Q: The target is coenzyme PQQ synthesis protein D (PqqD) from Victivallales: MKVNPEIILREEFDGSAFLFNPDDGQIFGLNPTAKFIWKSLARDETPEQILAGLAEHSASPLPPEAEKDLNDFLLQLQDKGYLSRN

The starting design is a 64-residue minibinder: MTPEERRIRRRMDEVLDQILAPVRGEFREKQRRSPRPIGPIVLPFPAEAPGLLEEYQRLYARLR

In silico complex, binder last:
Amino acid sequence: MKVNPEIILREEFDGSAFLFNPDDGQIFGLNPTAKFIWKSLARDETPEQILAGLAEHSASPLPPEAEKDLNDFLLQLQDKGYLSRN
Amino acid sequence: MTPEERRIRRRMDEVLDQILAPVRGEFREKQRRSPRPIGPIVLPFPAEAPGLLEEYQRLYARLR
């Protein structure tokens, strides 16, 4: 699973970011957690590594649904062409 | 990077800022309704920006 290199990440001063697809103009807003996930994907981290990084950088334990939420996020990115399959 | 490529990238940054300016408010509103979601917030492309997308695409094509 690899990030689409044509997708533009624009970081915002409040810690959020936008993903912009120049091909069709699609815009996704990312809160800081989603930005962390995107940047981790750009470093070729696996979902397992990403989940561990989220737990390490969180001020509180991850909620029990965190793995499902991560997988749902990855599926949304794949569906929109932001991630490619192996 | 050539001077022309640098100029093109600067203009692309300016155009993207103009595209994003009107969606920042909607993003904050949607974030407020769903604090701390894991997942992207889909934002509409601003109605006033279709010429901006075309300009971005033309500049982007020159860098390929």
């Amino acid at each position: 699973m690899k990030v689409n290199p044509e997708i533009i990440l624009r970081e915002e001063f409040d810690g959020s970011a936008f993903l912009f697809n120049p091909d069709d103009g699609q815009i996704f807003g990312l809160n800081p957690t989603a930005k962390f996930i995107w940047k981790s994907l750009a470093r070729d981290e696996t979902p397992e590594q990403i989940l561990a990084g989220l737990a390490e950088h969180s001020a509180s334990p991850l909620p029990p649904e965190a793995e499902k939420d991560l997988n749902d996020f990855l599926l949304q990115l794949q569906d929109k062409g932001y991630l490619s399959r192996n | 990077m050539t001077p022309e490529e640098r100029r093109i990238r600067r203009r692309m940054d300016e155009v993207l800022d103009q595209i994003l300016a009107p969606v920042r408010g909607e993003f904050r509103e949607k974030q407020r309704r769903s604090p701390r979601p894991i997942g992207p917030i889909v934002l509409p492309f601003p109605a006033e920006a279709p010429g901006l997308l075309e300009e971005y695409q033309r500049l982007y094509a020159r860098l390929r």

Where do they meet?

A: Two binder helices lie against target strands bearing Arg10, Phe18, Phe20 and Ile27. The binder's connecting loop runs along target residues 27 to 29 and reaches the helices carrying Thr33 and Phe73. None of these binders has been made or tested, so all structures and binding effects are predictions.

Q: What does Phe27Leu/Leu43Lys do to the binder?

A: Phe27, in the first helix, touches target Ser16, Phe18, Gly29 and Leu30. Loop residue Leu43 rests on target Phe18 and Ile27, pairing backbones with the latter. Predicted affinity is about the same, so the start remains the parent sequence. Leu27 keeps only Phe18 and Gly29, and Lys43 has no stable partner; the contacts don't explain why these losses are tolerated.

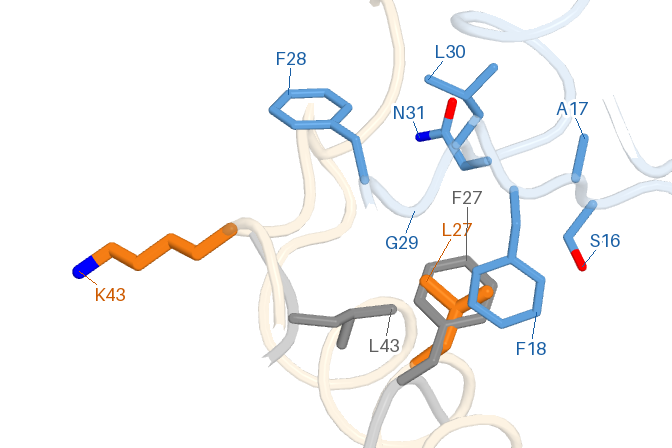
Phe27Leu/Leu43Lys, with old side chains gray, new ones orange and target residues, including Phe18 and Gly29, blue. Only one of the repeated predictions is pictured each time, with dashes for its possible hydrogen bonds; a bond that most other predictions lack is treated as absent in the text.

Q: And Ile41Leu/Tyr56Phe?

A: Ile41 in the loop pairs backbones with target Gly29, while Tyr56 in the second helix lies on target Phe20 and Pro22. No real change in affinity is expected, and neither replacement is kept. Leu41 preserves the backbone bond, and Phe56 keeps both partners and adds target Ile8, suggesting the hydroxyl is dispensable.

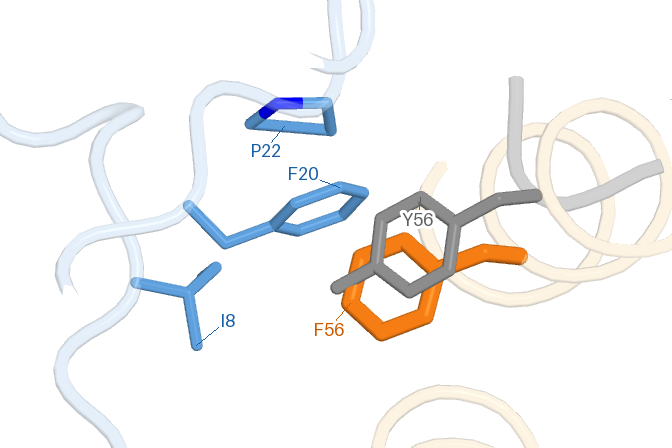
Tyr56Phe beside target Ile8, Phe20 and Pro22.

Q: How about Asp13Pro/Arg36Lys?

A: Asp13 in the first helix forms a salt bridge with target Arg10, and Arg36 in the loop grazes target Asn31. Modelled affinity holds level, leaving the parent sequence unchanged. Both new residues make backbone hydrogen bonds with those same partners, perhaps offsetting the lost salt bridge.

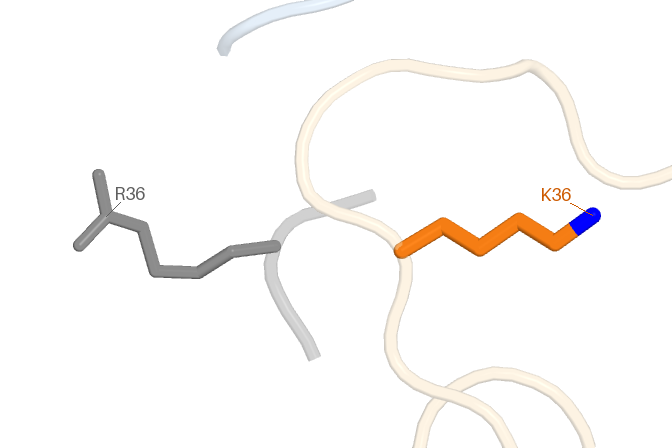
Arg36Lys, with the old binder overlaid on the new pose.

Q: What happens with Gln31Arg/Val42Pro?

A: Gln31, in the first helix, only brushes target Asn31, and Val42 in the loop sits on target Phe28. This mutant is expected to enhance affinity and becomes the parent sequence. Arg31 forms a salt bridge with target Asp14, while Pro42 stays on Phe28. Either the charge pair or a stiffer loop could be responsible.

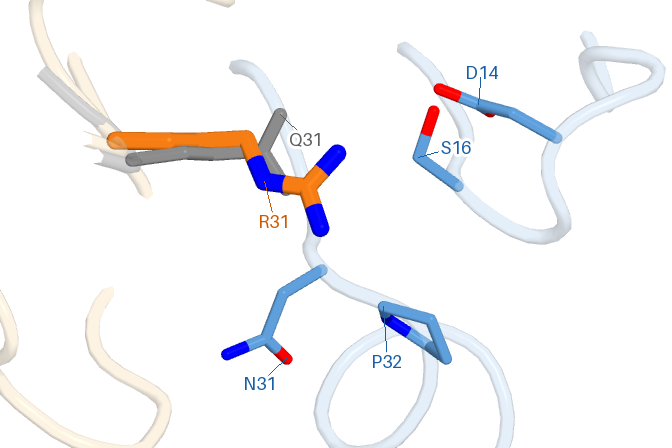
Gln31Arg near target Asp14, Ser16 and Asn31.

Q: What about Pro40Leu?

A: Pro40, in the loop, contacts target Phe28, Phe73 and Gln76. The replacement is expected to enhance affinity greatly and is carried forward. Leu40 retains those partners and reaches target Leu77 and Lys80. Its longer nonpolar side chain probably fills the space between the target's strand and helix more completely.

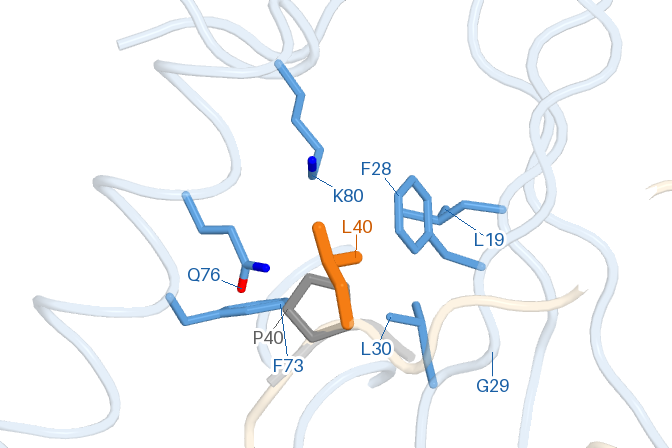
Pro40Leu among target Phe28, Phe73, Gln76 and Lys80.

Q: How does Asp13Asn/Ile38Phe compare?

A: Asp13 now scarcely meets target Arg10, while loop residue Ile38 lies against target Thr33, Ile37, Asp69 and Phe73. Computed affinity hardly moves, so the parent sequence stands. Asn13 remains marginal, and Phe38 adds target Ala34 and Leu70. Covering more of this patch is apparently not enough to help.

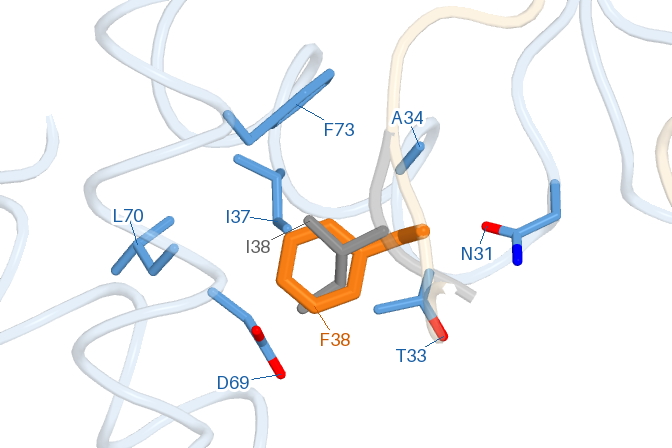
Ile38Phe beside target Thr33, Ile37, Leu70 and Phe73.

Q: And Leu40Val/Phe45Asn?

A: Leu40 spans target Phe28, Phe73, Gln76, Leu77 and Lys80; Phe45, farther along the loop, covers target Gly25. The pair is expected to reduce affinity sharply and is dropped. Val40 touches target Phe28, Leu30 and Phe73 but misses Gln76, Leu77 and Lys80, and Asn45 makes only glancing contacts. Valine's shorter reach is a plausible cause, though losing the ring at 45 may contribute.

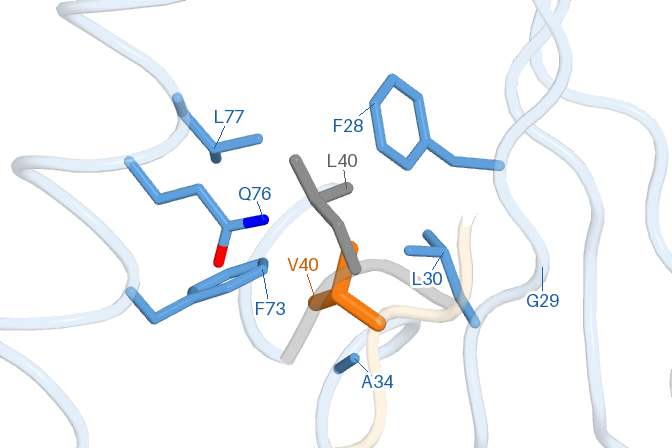
Leu40Val with target Phe28, Leu30, Phe73 and Leu77.

Q: What comes of Ile38Pro/Tyr60Leu?

A: Ile38 sits on target Thr33, Ile37, Asp69 and Phe73, and Tyr60 in the second helix meets target Pro22. Together the replacements are expected to enhance affinity, and both enter the parent sequence. Pro38 keeps that patch and adds target Ala34, while Leu60 stays on Pro22. Since Phe38 also reaches Ala34, compactness may matter more than that contact, but the gain could equally come from Leu60.

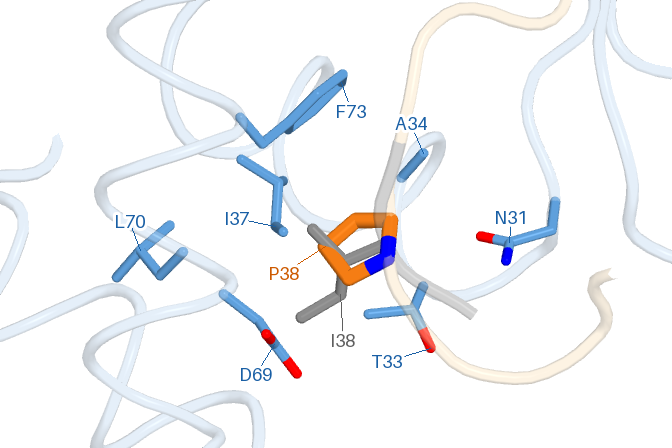
Ile38Pro against target Thr33, Ala34, Ile37 and Phe73.

Q: What does Arg31Met/Pro50Thr do?

A: Arg31 has its salt bridge to target Asp14, hydrogen-bonds to target Ser16 and leans on Ser16 and Asn31. Pro50, in the second helix, has no lasting target contact. Enhanced affinity is expected, making this mutant the parent sequence. Met31 lies on Ser16 and Asn31 without the salt bridge, Thr50 still lacks a partner, and binder Phe27 gains target Ala17. A long side chain may count for more than charge at 31, or removing proline may steady the second helix.

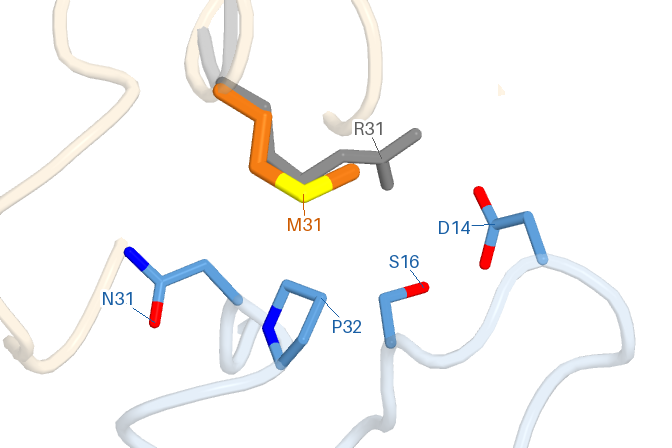
Arg31Met near target Asp14, Ser16 and Asn31.

Q: How does Leu20Phe/Leu40Phe fare?

A: Leu20, in the first helix, touches target Arg10, Phe18 and Ile27. Leu40 occupies its pocket, now with a backbone hydrogen bond to target Gln76. A large reduction in affinity is expected, so neither is adopted. Phe20 on the binder adds contact with the target's own Phe20, and Phe40 keeps leucine's neighbours but loses the hydrogen bond. One or both rings may be too bulky to sit comfortably.

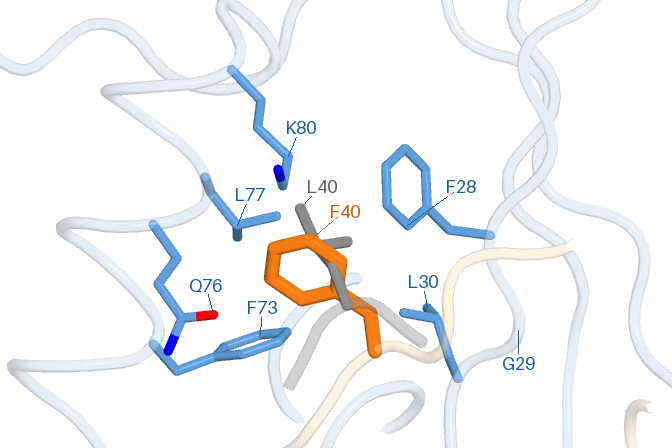
Leu40Phe among target Phe28, Phe73, Gln76 and Leu77.

Q: And Leu20Gln/Phe27Met?

A: Leu20 rests on target Arg10, Phe18 and Ile27, and Phe27 covers target Ser16, Ala17, Phe18, Gly29 and Leu30. This combination is expected to reduce affinity and is set aside. Gln20 loses Ile27, while Met27 holds only Phe18 and Gly29. Leu27 shows similar shrinkage without a predicted penalty in the starting background, so polar glutamine on a nonpolar patch is the likelier cause, though it isn't isolated.

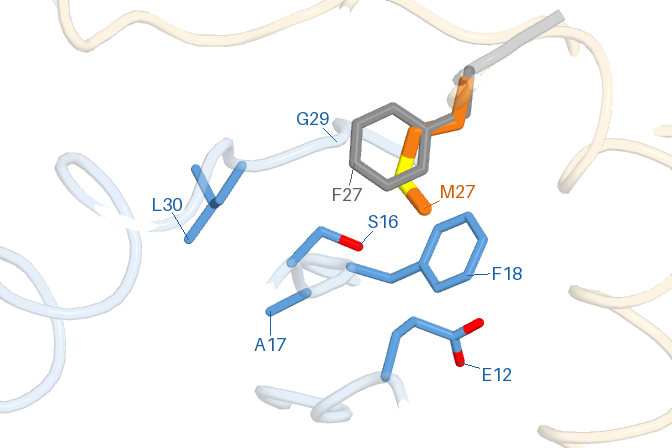
Phe27Met over target Ser16, Ala17, Phe18 and Gly29.

Q: What about Leu40Pro/Pro42Val?

A: Both loop residues touch target Phe28, with Leu40 extending to the target helix from Phe73 to Lys80. The mutant is expected to reduce affinity substantially, and the parent sequence is retained. Val42 still meets Phe28, but Pro40 loses target Leu77, Lys80 and the Gln76 hydrogen bond. An underfilled pocket probably accounts for part of the drop.

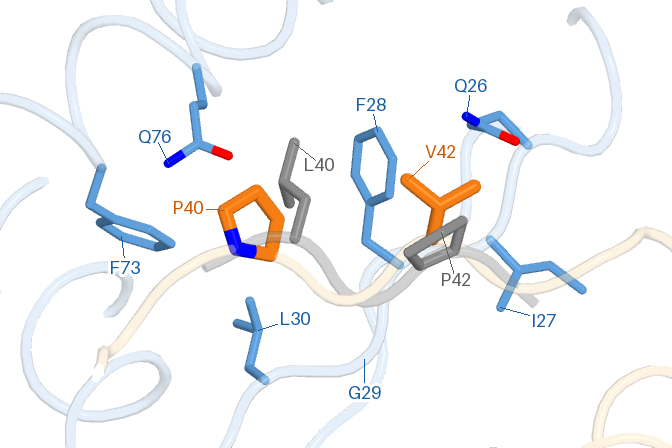
Leu40Pro/Pro42Val beside target Phe28, Phe73 and Gln76.

Q: What follows from Pro38Ile/Leu43Asn?

A: Pro38 contacts target Thr33, Ala34, Ile37, Asp69 and Phe73, and Leu43 lies on target Phe18 and Ile27. Reduced affinity is expected, so these are not carried forward. Ile38 loses Ala34; Asn43 keeps the contact and backbone bond with Ile27 but leaves Phe18. Either could matter, although the earlier tolerance of Lys43 points tentatively to the larger side chain at 38.

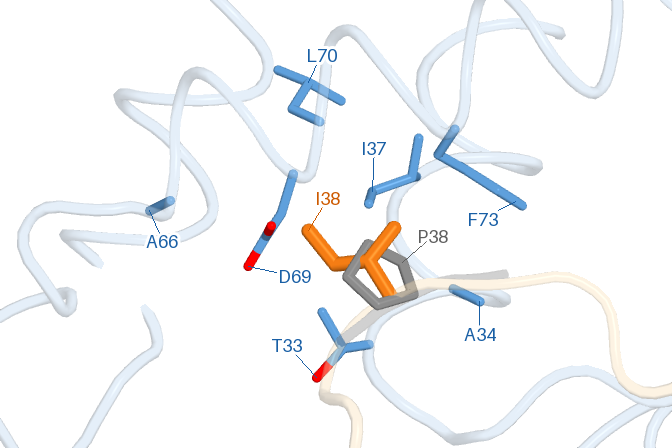
Pro38Ile with target Thr33, Ala34, Asp69 and Phe73.

Q: And Pro38Val/Phe45Tyr?

A: Pro38 occupies that same patch, and Phe45 rests on target Gly25. Affinity is predicted to stay much as it is, and the parent sequence stays too. Val38 keeps all of proline's partners, and Tyr45 remains on Gly25. This suggests that small size at 38 matters more than proline's ring.

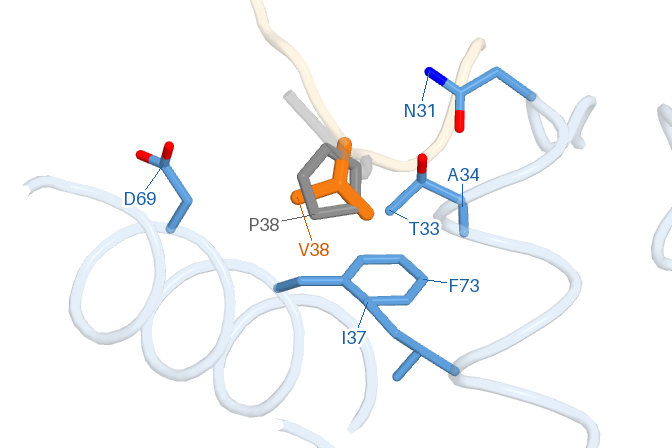
Pro38Val against target Thr33, Ala34, Ile37 and Phe73.

Q: What does Leu40Pro do alone?

A: Leu40 touches target Phe28, Phe73, Gln76, Leu77 and Lys80. Proline is expected to reduce affinity and is not kept. It retains Lys80 here but loses Leu77 and the Gln76 hydrogen bond, while binder Pro38 comes off target Phe73. With no accompanying replacement, the effect belongs to position 40, probably through both reach and loop shape.

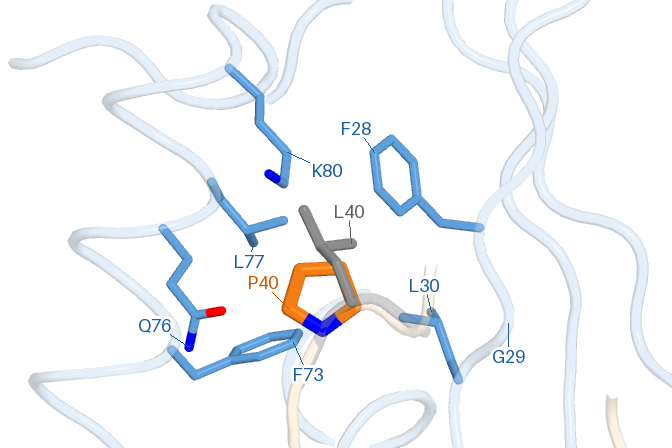
Leu40Pro among target Phe73, Gln76, Leu77 and Lys80.

Q: How about Pro37Ala/Leu40Pro?

A: Loop residue Pro37 has a backbone hydrogen bond to target Asn31, and Leu40 fills the pocket between target Phe28 and Leu77. These replacements are expected to reduce affinity markedly, so the parent sequence holds. Ala37 keeps the Asn31 bond, but Pro40 loses target Leu77, Lys80 and the Gln76 bond, and binder Pro38 leaves target Thr33 and Ala34. A looser loop may compound the poorer filling.

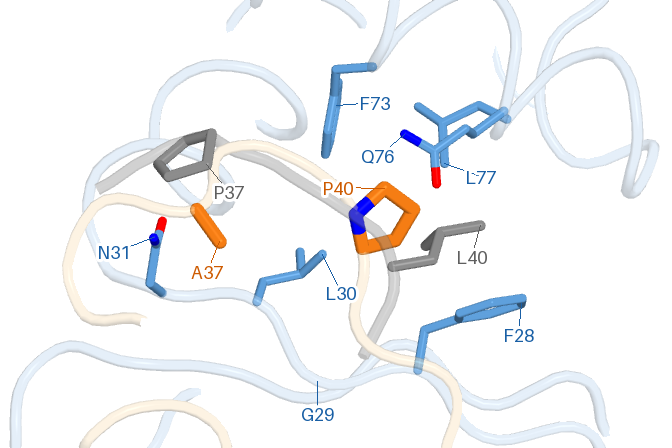
Pro37Ala/Leu40Pro near target Phe28, Asn31, Phe73 and Leu77.

Q: And Arg36Gly/Leu40Pro?

A: Arg36 skims target Asn31 and Thr33, while Leu40 bridges target Phe28 and the helix bearing Leu77. The expected result is reduced affinity, and neither replacement is retained. Gly36 just brushes Asn31, and Pro40 again lacks Leu77 and the bond to target Gln76. The resemblance to Leu40Pro alone suggests that glycine makes little difference.

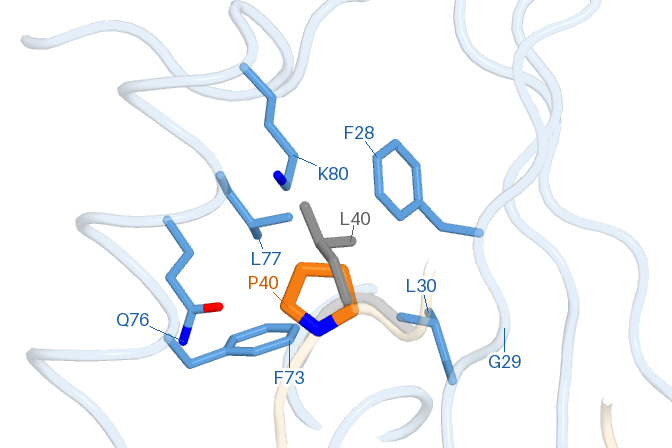
Leu40Pro with target Phe28, Gln76, Leu77 and Lys80.

Q: Which sequence ranks highest overall?

A: It is the one carrying Gln31Met/Ile38Pro/Pro40Leu/Val42Pro/Pro50Thr/Tyr60Leu, a set expected to enhance affinity greatly over the start: MTPEERRIRRRMDEVLDQILAPVRGEFREKMRRSPRPPGLIPLPFPAEATGLLEEYQRLLARLR

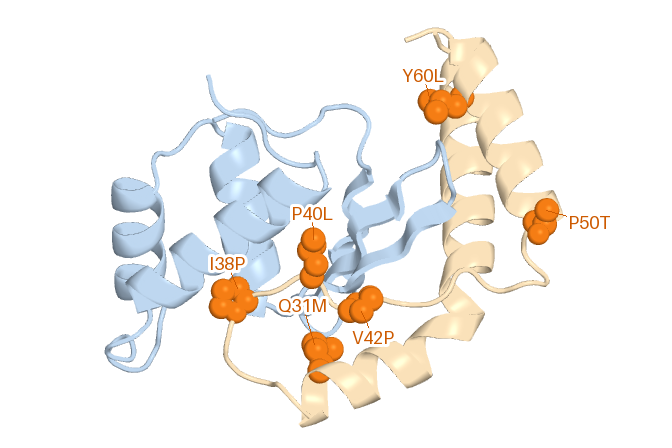
The whole final complex, with the target pale blue, the binder pale orange and side chains that differ from the start as orange spheres.

Q: So what does this target want from a binder?

A: Most clearly, the predictions favor leucine at binder position 40, reaching from target Phe28 and Phe73 to Leu77. Nearby, they lean toward compact proline or valine at 38, with binder residues 41 and 43 pairing backbones with target Gly29 and Ile27. Met31, Pro42, Thr50 and Leu60 belong to favored binder combinations, but their individual worth is unresolved.

On the binder's helices, the favored design keeps nonpolar Leu20 and Phe27 over target Phe18, an aromatic ring at 56 against target Phe20 and Pro22, and Arg24 paired with target Glu12. The predictions argue against proline at 40. Less certainly, because the evidence comes from paired replacements, they also disfavor valine or phenylalanine there, and glutamine or phenylalanine at 20.